Side-chain replacements in an antibody Fv modelled against an XRE-family regulator

The starting design was an antibody Fv set against a basic, largely helical face of an Acidobacteriaceae transcriptional regulator with an XRE-family helix-turn-helix domain. Every structure and binding outcome described here was computed rather than measured.

Target sequence: MATDICVWVGGRIRKLRLKRGWTQQILADHAELAREHISAIETGRAEPGLRALERIADALEISLKELIGR

Starting design: VH: QVQLVQSGAEVKKPGASVKVSCKASGYPSTNVTDNWVRQATGQGLEWMGGMDVKNGKPGYAQKFQGRVTMTTNTAISTAYMELSSLRSEDTAVYYCVRSDVDFDADDNFVDFEPWGQGTLVTVSS VL: QSVLTQPPSASGTPGQRVTISCSGSSSIIVGLDVSWYQQLPGTAPKLLIYSGLLRESGVPDRFSGSKSGTSASLAIGGLQSEDEADYYCAAGADPGTPGVVFGGGTRLTVL

Structure prediction before any mutation:
Amino acid sequence: MATDICVWVGGRIRKLRLKRGWTQQILADHAELAREHISAIETGRAEPGLRALERIADALEISLKELIGR
Amino acid sequence: QVQLVQSGAEVKKPGASVKVSCKASGYPSTNVTDNWVRQATGQGLEWMGGMDVKNGKPGYAQKFQGRVTMTTNTAISTAYMELSSLRSEDTAVYYCVRSDVDFDADDNFVDFEPWGQGTLVTVSS
Amino acid sequence: QSVLTQPPSASGTPGQRVTISCSGSSSIIVGLDVSWYQQLPGTAPKLLIYSGLLRESGVPDRFSGSKSGTSASLAIGGLQSEDEADYYCAAGADPGTPGVVFGGGTRLTVL
Repeated sequence: MATDICVWVGGRIRKLRLKRGWTQQILADHAELAREHISAIETGRAEPGLRALERIADALEISLKELIGR
Repeated sequence: QVQLVQSGAEVKKPGASVKVSCKASGYPSTNVTDNWVRQATGQGLEWMGGMDVKNGKPGYAQKFQGRVTMTTNTAISTAYMELSSLRSEDTAVYYCVRSDVDFDADDNFVDFEPWGQGTLVTVSS
Repeated sequence: QSVLTQPPSASGTPGQRVTISCSGSSSIIVGLDVSWYQQLPGTAPKLLIYSGLLRESGVPDRFSGSKSGTSASLAIGGLQSEDEADYYCAAGADPGTPGVVFGGGTRLTVL
């Protein structure tokens, strides 16, 4: 079956974070979220809300469209 | 966007050494590995070794241990791979590639991108 | 020694769906994140799929990855003539050990 949307978005967040050379803590700091929340989002264990996604997109300096990749 | 540009083709005799360069352009991250992969004509891809760019420590595939040296010159964003005691079976295209490092995970994350254009090394008598 | 096993060849006709498998021969490699690469004739390989599942930016959505237990698969839907290429899987050799293993490659022919 196709990819779970949370797994998909989480994997994209991880890739974008790594391309900036950032740890999860650095991304969490920029997005004003807890590191544990970033970790859960990246592995698809947590479903991020729209505001969390917006914060992450802003931290990574990309649009929500680019973050979601669909 | 990072591009990897490699030095030109080389022709060597058995027993010689070759040193291939790989220059990165763009805004490089320091949390990457620079890796070398070779491919003999009509054959598959073979990882030779890699180097964490930040700490400068190489790791080599066992097959090449003792014959390969990987170094970097960070001032000019250039990685080098030197292979010594060349044999005819070392005739191959040699690629440099990058992979990201994830310090938060305990897995070996592999996302080889980008690839250099390749450098043909021919070993013949 | 760690080995990733791929079928040496695969084929399909335009519009069909083709699946290429990648399986480990030891516990060292299997279960780790797998990446997939396309190599068109005369060119360097290109990253298609990373983490077994996720498409690299710019890769058409007809390419997809999956993984289950000790194996991974690359699926190509809506097969096109330009998909004729060699395909490789790769994985890290072992957690905490630098090293990468490639599969032997699969030559895909579009009939």

Residues were numbered sequentially along each chain. In CDR-H3, heavy-chain D100, D102, D104, D107, D111 and E113 formed salt bridges across target R14, K15, R17 and K19, while heavy-chain F109 lay against target R14 and L18. Heavy-chain N31 hydrogen-bonded to the backbone of target G21, and the light chain covered target W8, G11 and K15. This design was the first reference, meaning the best design so far, on which each round was built and judged.

Round 1 combined heavy-chain D104→N/D107→N with light-chain L54→I. The aspartates had paired with target R17 and R14, respectively, and the leucine had rested on target W8 and G11. What followed was a large predicted impairment of binding. The Fv could not be placed reliably, and the loss of charge could not be separated from the change in shape.

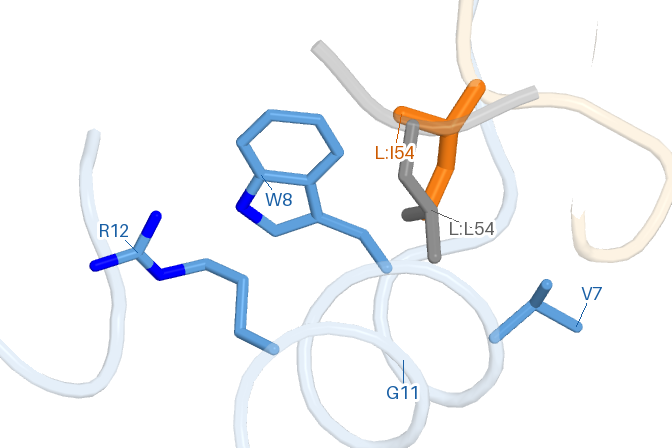
Light-chain L54→I near target V7, W8, G11 and R12, with the old side chain gray, the new one orange and the target's residues blue. Each close-up shows one of several predicted models, with close polar atoms joined by dashes; the discussion ignores those that don't recur across predictions.

Round 2 made heavy-chain S29→T/V32→T in CDR-H1. The serine had grazed target G21, and the valine had made no lasting contact. The pair was predicted to be favorable for binding and entered the reference. Neither threonine engaged the target consistently, so the contacts did not explain the gain.

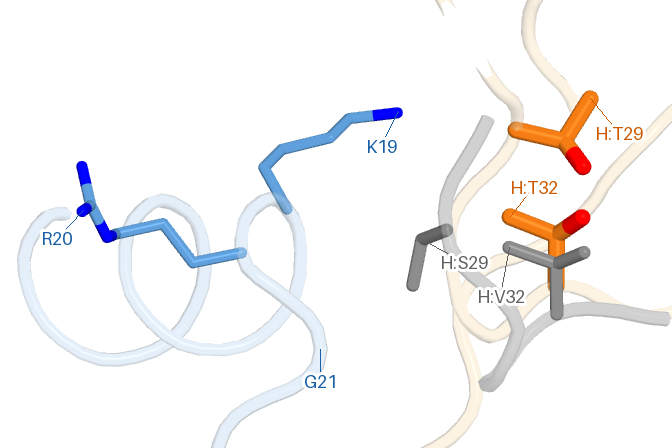
Heavy-chain S29→T/V32→T, shown with target K19, R20 and G21.

Round 3 made light-chain Y50→Q/L53→M/L54→R. The framework tyrosine had leaned on target K15, light-chain L53 had brushed target T3, V7 and W8, and light-chain L54 had covered target W8 and G11. Together, the replacements severely impaired modelled binding and were dropped. No dependable complex emerged. An arginine may have been unwelcome on so basic a surface, although its effect was not isolated.

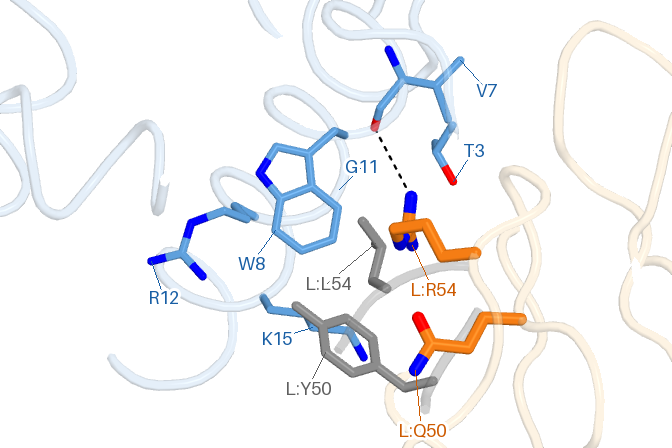
Light-chain Y50→Q/L54→R beside target W8, G11, R12 and K15.

Round 4 tested light-chain L54→I alone, at the CDR-L2 contact with target W8 and G11. Incorporating it was predicted to reduce affinity sharply, and the reference stood. The binding mode became uncertain. Isoleucine matches leucine in size but branches nearer the backbone, which suggested that shape mattered over the shallow surface left by the target glycine. This replacement might by itself have accounted for round 1.

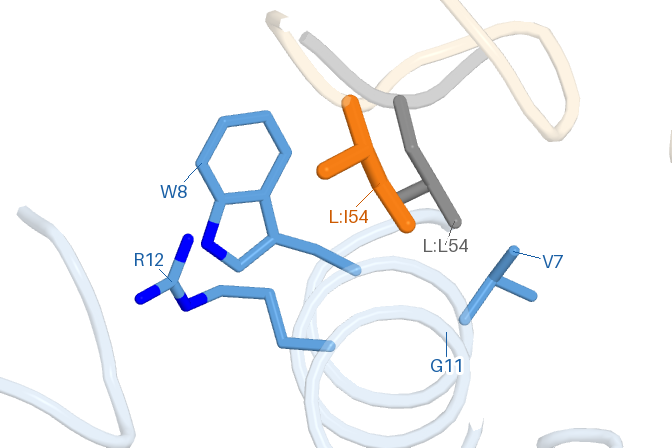
Light-chain L54→I with target V7, W8, G11 and R12.

Round 5 made light-chain Y50→A/L54→F, where the tyrosine had touched target K15 and the leucine target W8 and G11. With these replacements, computed binding weakened greatly, and neither was kept. No clear docking arrangement remained. Alanine may have left a gap, or phenylalanine may have crowded the helix.

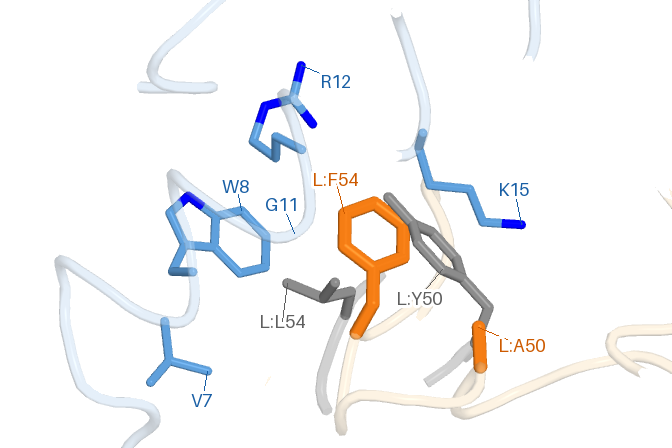
Light-chain Y50→A/L54→F near target W8, G11 and K15.

Round 6 changed CDR-H3 by heavy-chain D100→Y/F109→I/D111→F. Heavy-chain D100 had touched target L18 and paired with target K19, the phenylalanine had covered target R14 and L18, and heavy-chain D111 had paired with target K15. The predicted result was enhanced binding, and all three were carried forward.

Heavy-chain Y100 lay against target L18 and K19, hydrogen-bonding to the lysine, and heavy-chain F111 rested on target K15 and K19. Heavy-chain I109 made no persistent contact and heavy-chain D107 lost its salt bridge, but heavy-chain V110 reached target R14 and heavy-chain T29 met target G21. The hydrogen bond from heavy-chain N31 moved to the backbone of target L18. Aromatic rings can pack along the hydrocarbon stems of lysines, which plausibly outweighed the lost ion pairs, though no single replacement could be credited.

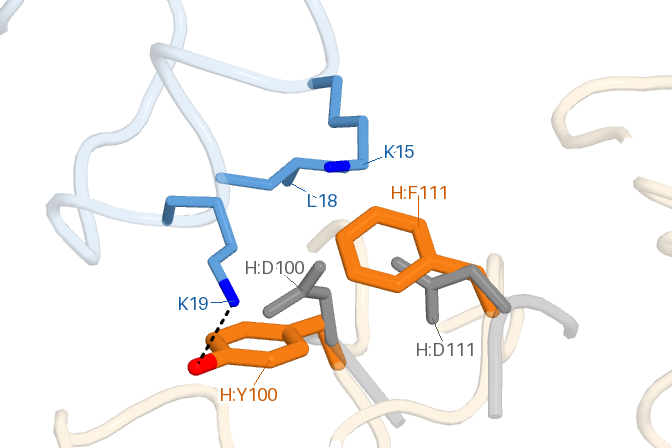
Heavy-chain D100→Y/D111→F with target K15, L18 and K19.

Round 7 paired heavy-chain E113→L with light-chain S51→G. The glutamate had bridged target K15 and K19, and the serine had hydrogen-bonded to target R14. The combination was modelled as strongly unfavorable and was discarded. The Fv had no well-defined position, possibly because neither new residue could supply those polar interactions.

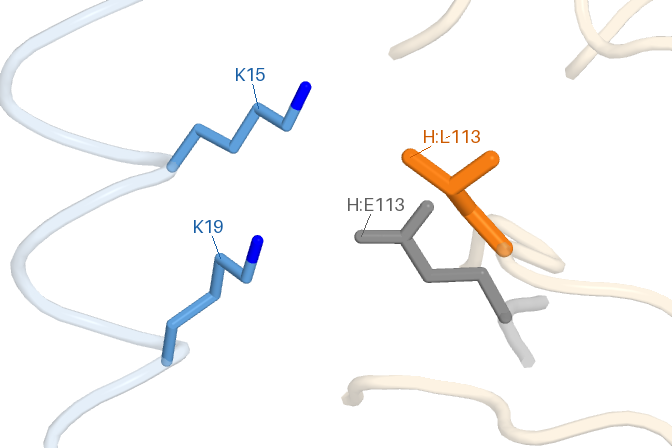
Heavy-chain E113→L beside target K15 and K19.

Round 8 joined heavy-chain F111→Y, at the contact with target K15 and K19, to light-chain L54→S, at the contact with target W8 and G11. When introduced, they greatly impaired predicted binding, leaving the reference unchanged. The tyrosine touched only target K15, and the serine hydrogen-bonded to the backbone of target W8. Light-chain Y50 and L53 gained contacts with target G11 and V7, respectively, while light-chain S51 released target R14. The new contacts apparently did not repay the lost ones, including the leucine's nonpolar packing.

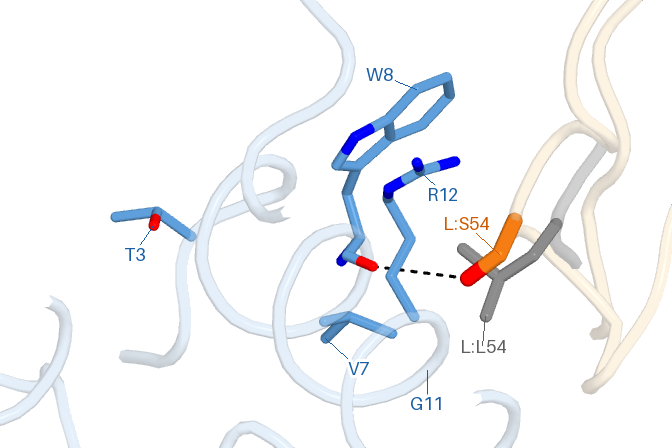
Light-chain L54→S near target V7, W8, G11 and R12.

Round 9 made heavy-chain Y100→E, replacing the ring that lay on target L18 and K19. Incorporating glutamate was expected to reduce affinity steeply, so tyrosine stayed. The model gave no trustworthy placement. Aspartate had been accommodated here in earlier designs, so the likelier problem was lost packing in the remodelled loop rather than negative charge itself.

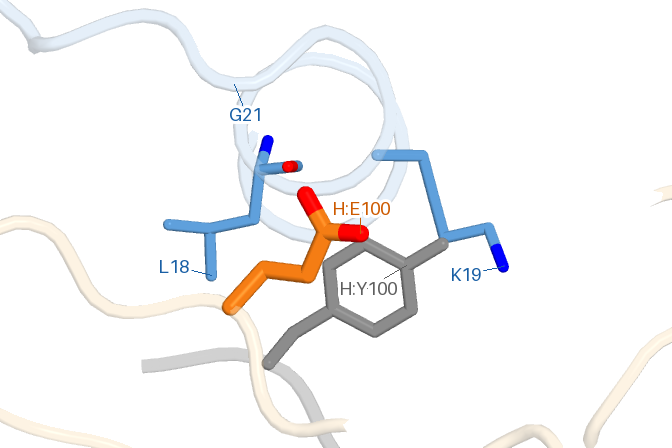
Heavy-chain Y100→E with target L18, K19 and G21.

Round 10 combined heavy-chain D102→Q with light-chain R55→M. The aspartate had bridged target R14 and R17 and touched target L18, while sitting near the like-charged target E42. The arginine had lain against target W8. With both changes, predicted binding weakened drastically, and they were set aside. The complex was left unresolved. Any relief of repulsion was probably outweighed by losing the salt bridges, the arginine's contact with the indole, or both.

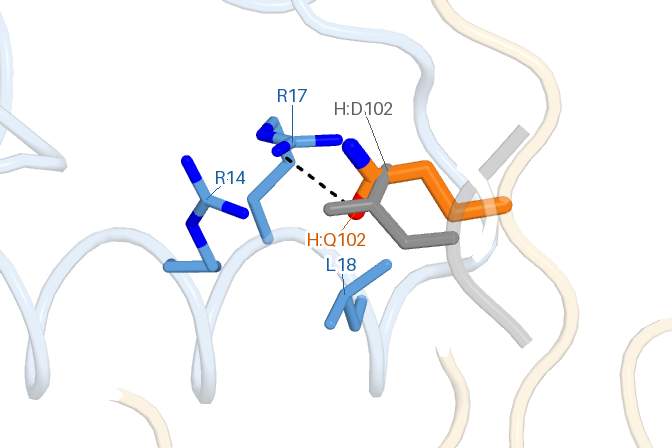
Heavy-chain D102→Q beside target R14, R17 and L18.

Round 11 made heavy-chain A105→L, enlarging a residue that had only skimmed target R14. A predicted impairment followed, milder than the preceding losses, and alanine was retained. The leucine pressed against target R14 and heavy-chain D107 regained its salt bridge there. However, light-chain D33 lost its own bridge to that arginine, and heavy-chain V110 left target R14 and L18. The added bulk seemed to displace better interactions than it created.

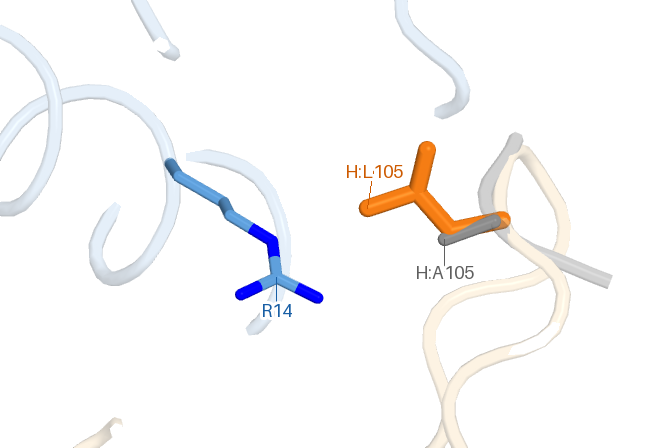
Heavy-chain A105→L next to target R14.

Round 12 combined heavy-chain F103→N/D104→Y with light-chain D33→W. The phenylalanine had lightly touched target T23, heavy-chain D104 had held target R17 and the backbone of target Q24, and light-chain D33 had paired with target R14. The set was computed to be highly unfavorable and was not adopted. No credible binding geometry was found, perhaps because bulky neutral rings had replaced acidic partners of both arginines.

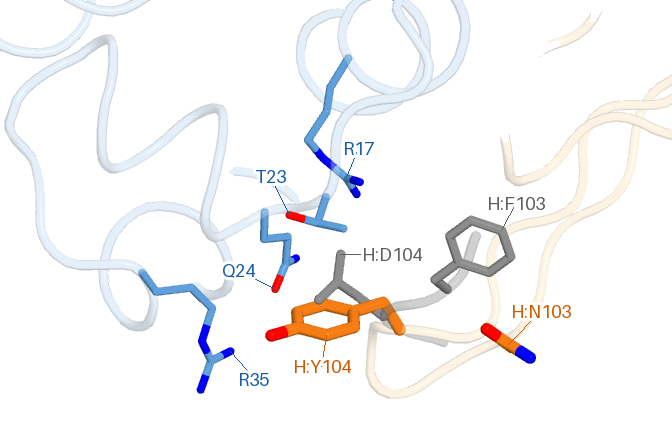
Heavy-chain F103→N/D104→Y with target R17, T23, Q24 and R35.

Round 13 paired heavy-chain E113→W with light-chain S51→E, at the salt bridges to target K15 and K19 and the hydrogen bond to target R14, respectively. In this Fv they severely impaired modelled binding, and the reference held. The tryptophan rested on target K19, which also gained a salt bridge from light-chain E56. Light-chain E51 paired with target R14, but light-chain D33 and heavy-chain V110 lost their contacts with it. The new acid appeared merely to displace existing partners, while the tryptophan could not balance the lysines' charge.

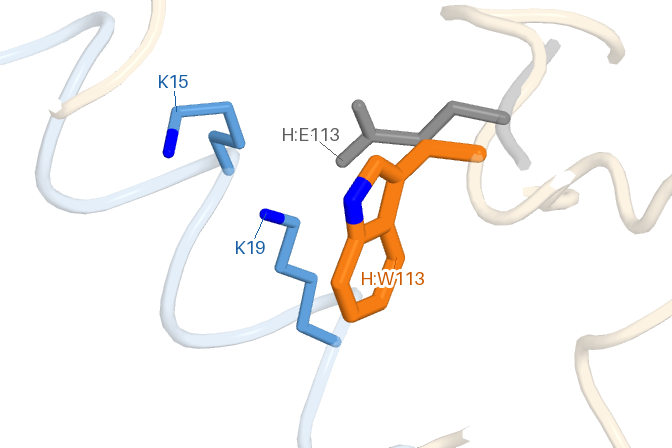
Heavy-chain E113→W beside target K15 and K19.

Round 14 joined heavy-chain D104→A to light-chain Y50→H. The aspartate had engaged target R17 and Q24, and the tyrosine target K15. Incorporating both was predicted to cut affinity heavily, and neither was retained. The Fv's orientation was left in doubt. Alanine could offer neither the salt bridge nor the side-chain hydrogen bonding of aspartate, though histidine's smaller ring may also have contributed.

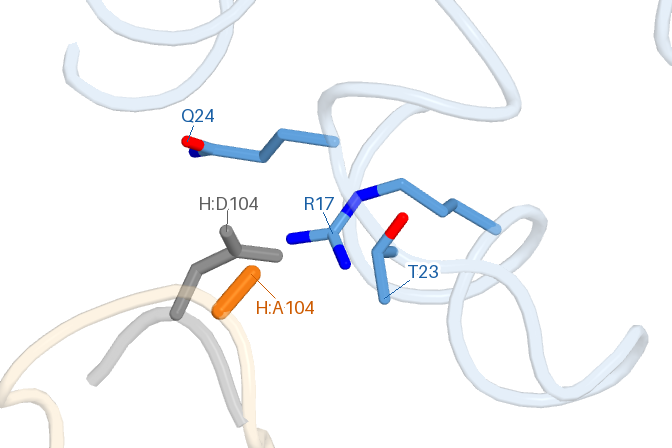
Heavy-chain D104→A with target R17, T23 and Q24.

Round 15 made light-chain G96→R in CDR-L3, where the glycine had no regular contact with the target. With this replacement, predicted binding improved, and the variant became the reference. The arginine also stayed off the target, while heavy-chain F103 settled onto target T23. An indirect effect on loop conformation was possible, but the contacts did not establish a cause.

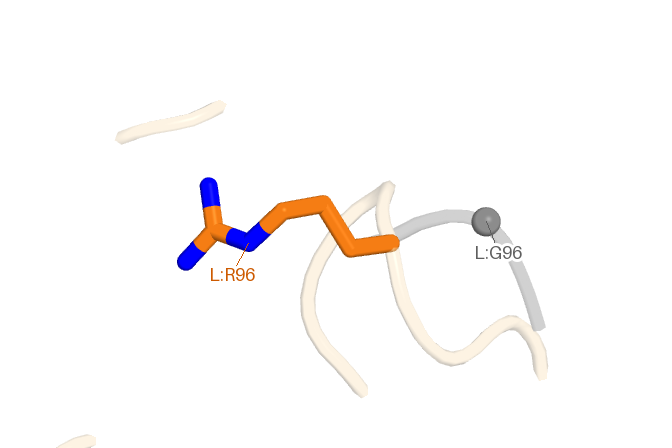
Light-chain G96→R, with no target residue close enough to be drawn.

The best design overall came from round 15 and carried heavy-chain S29→T/V32→T/D100→Y/F109→I/D111→F and light-chain G96→R. It was predicted to bind far better than the starting design, with moderate confidence in the modelled interface.

Final design: VH: QVQLVQSGAEVKKPGASVKVSCKASGYPTTNTTDNWVRQATGQGLEWMGGMDVKNGKPGYAQKFQGRVTMTTNTAISTAYMELSSLRSEDTAVYYCVRSYVDFDADDNIVFFEPWGQGTLVTVSS VL: QSVLTQPPSASGTPGQRVTISCSGSSSIIVGLDVSWYQQLPGTAPKLLIYSGLLRESGVPDRFSGSKSGTSASLAIGGLQSEDEADYYCAAGADPRTPGVVFGGGTRLTVL

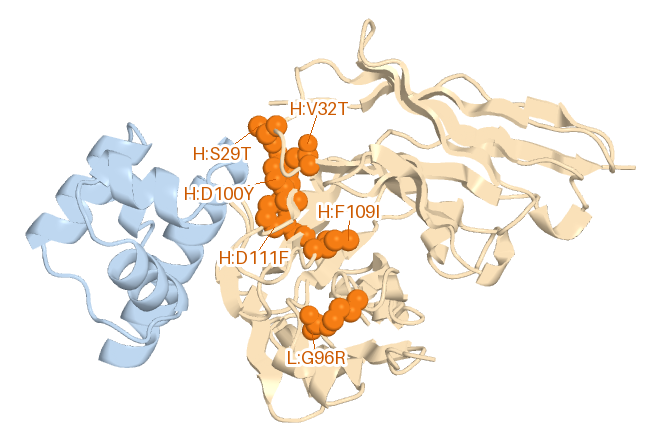
The whole final complex, with the target pale blue, the binder pale orange and side chains that differ from the start as orange spheres.

The predictions favored a binder that met this target's basic face with both charge and packing. The preferred design placed acids at heavy-chain D102 and D104 and light-chain D33 around target R14 and R17, and at heavy-chain E113 and light-chain E56 against target K19 and K15. It laid the aromatic rings of heavy-chain Y100 and F111 and light-chain Y50 across target K15, L18 and K19. Compact residues, heavy-chain V110 and light-chain S51, flanked target R14, while light-chain L54 and R55 covered target W8.

Single replacements argued for keeping leucine over isoleucine at light-chain 54, tyrosine over glutamate at heavy-chain 100 and alanine over leucine at heavy-chain 105, and for arginine over glycine at the non-contacting light-chain 96. The other preferences rested on grouped changes or contacts alone. Within that limit, the predictions favored preserving the acids that held the target's arginines and lysines in the final complex, and avoiding smaller residues at light-chain 50, a reshaped contact over target G11, and extra bulk or competing partners around target R14.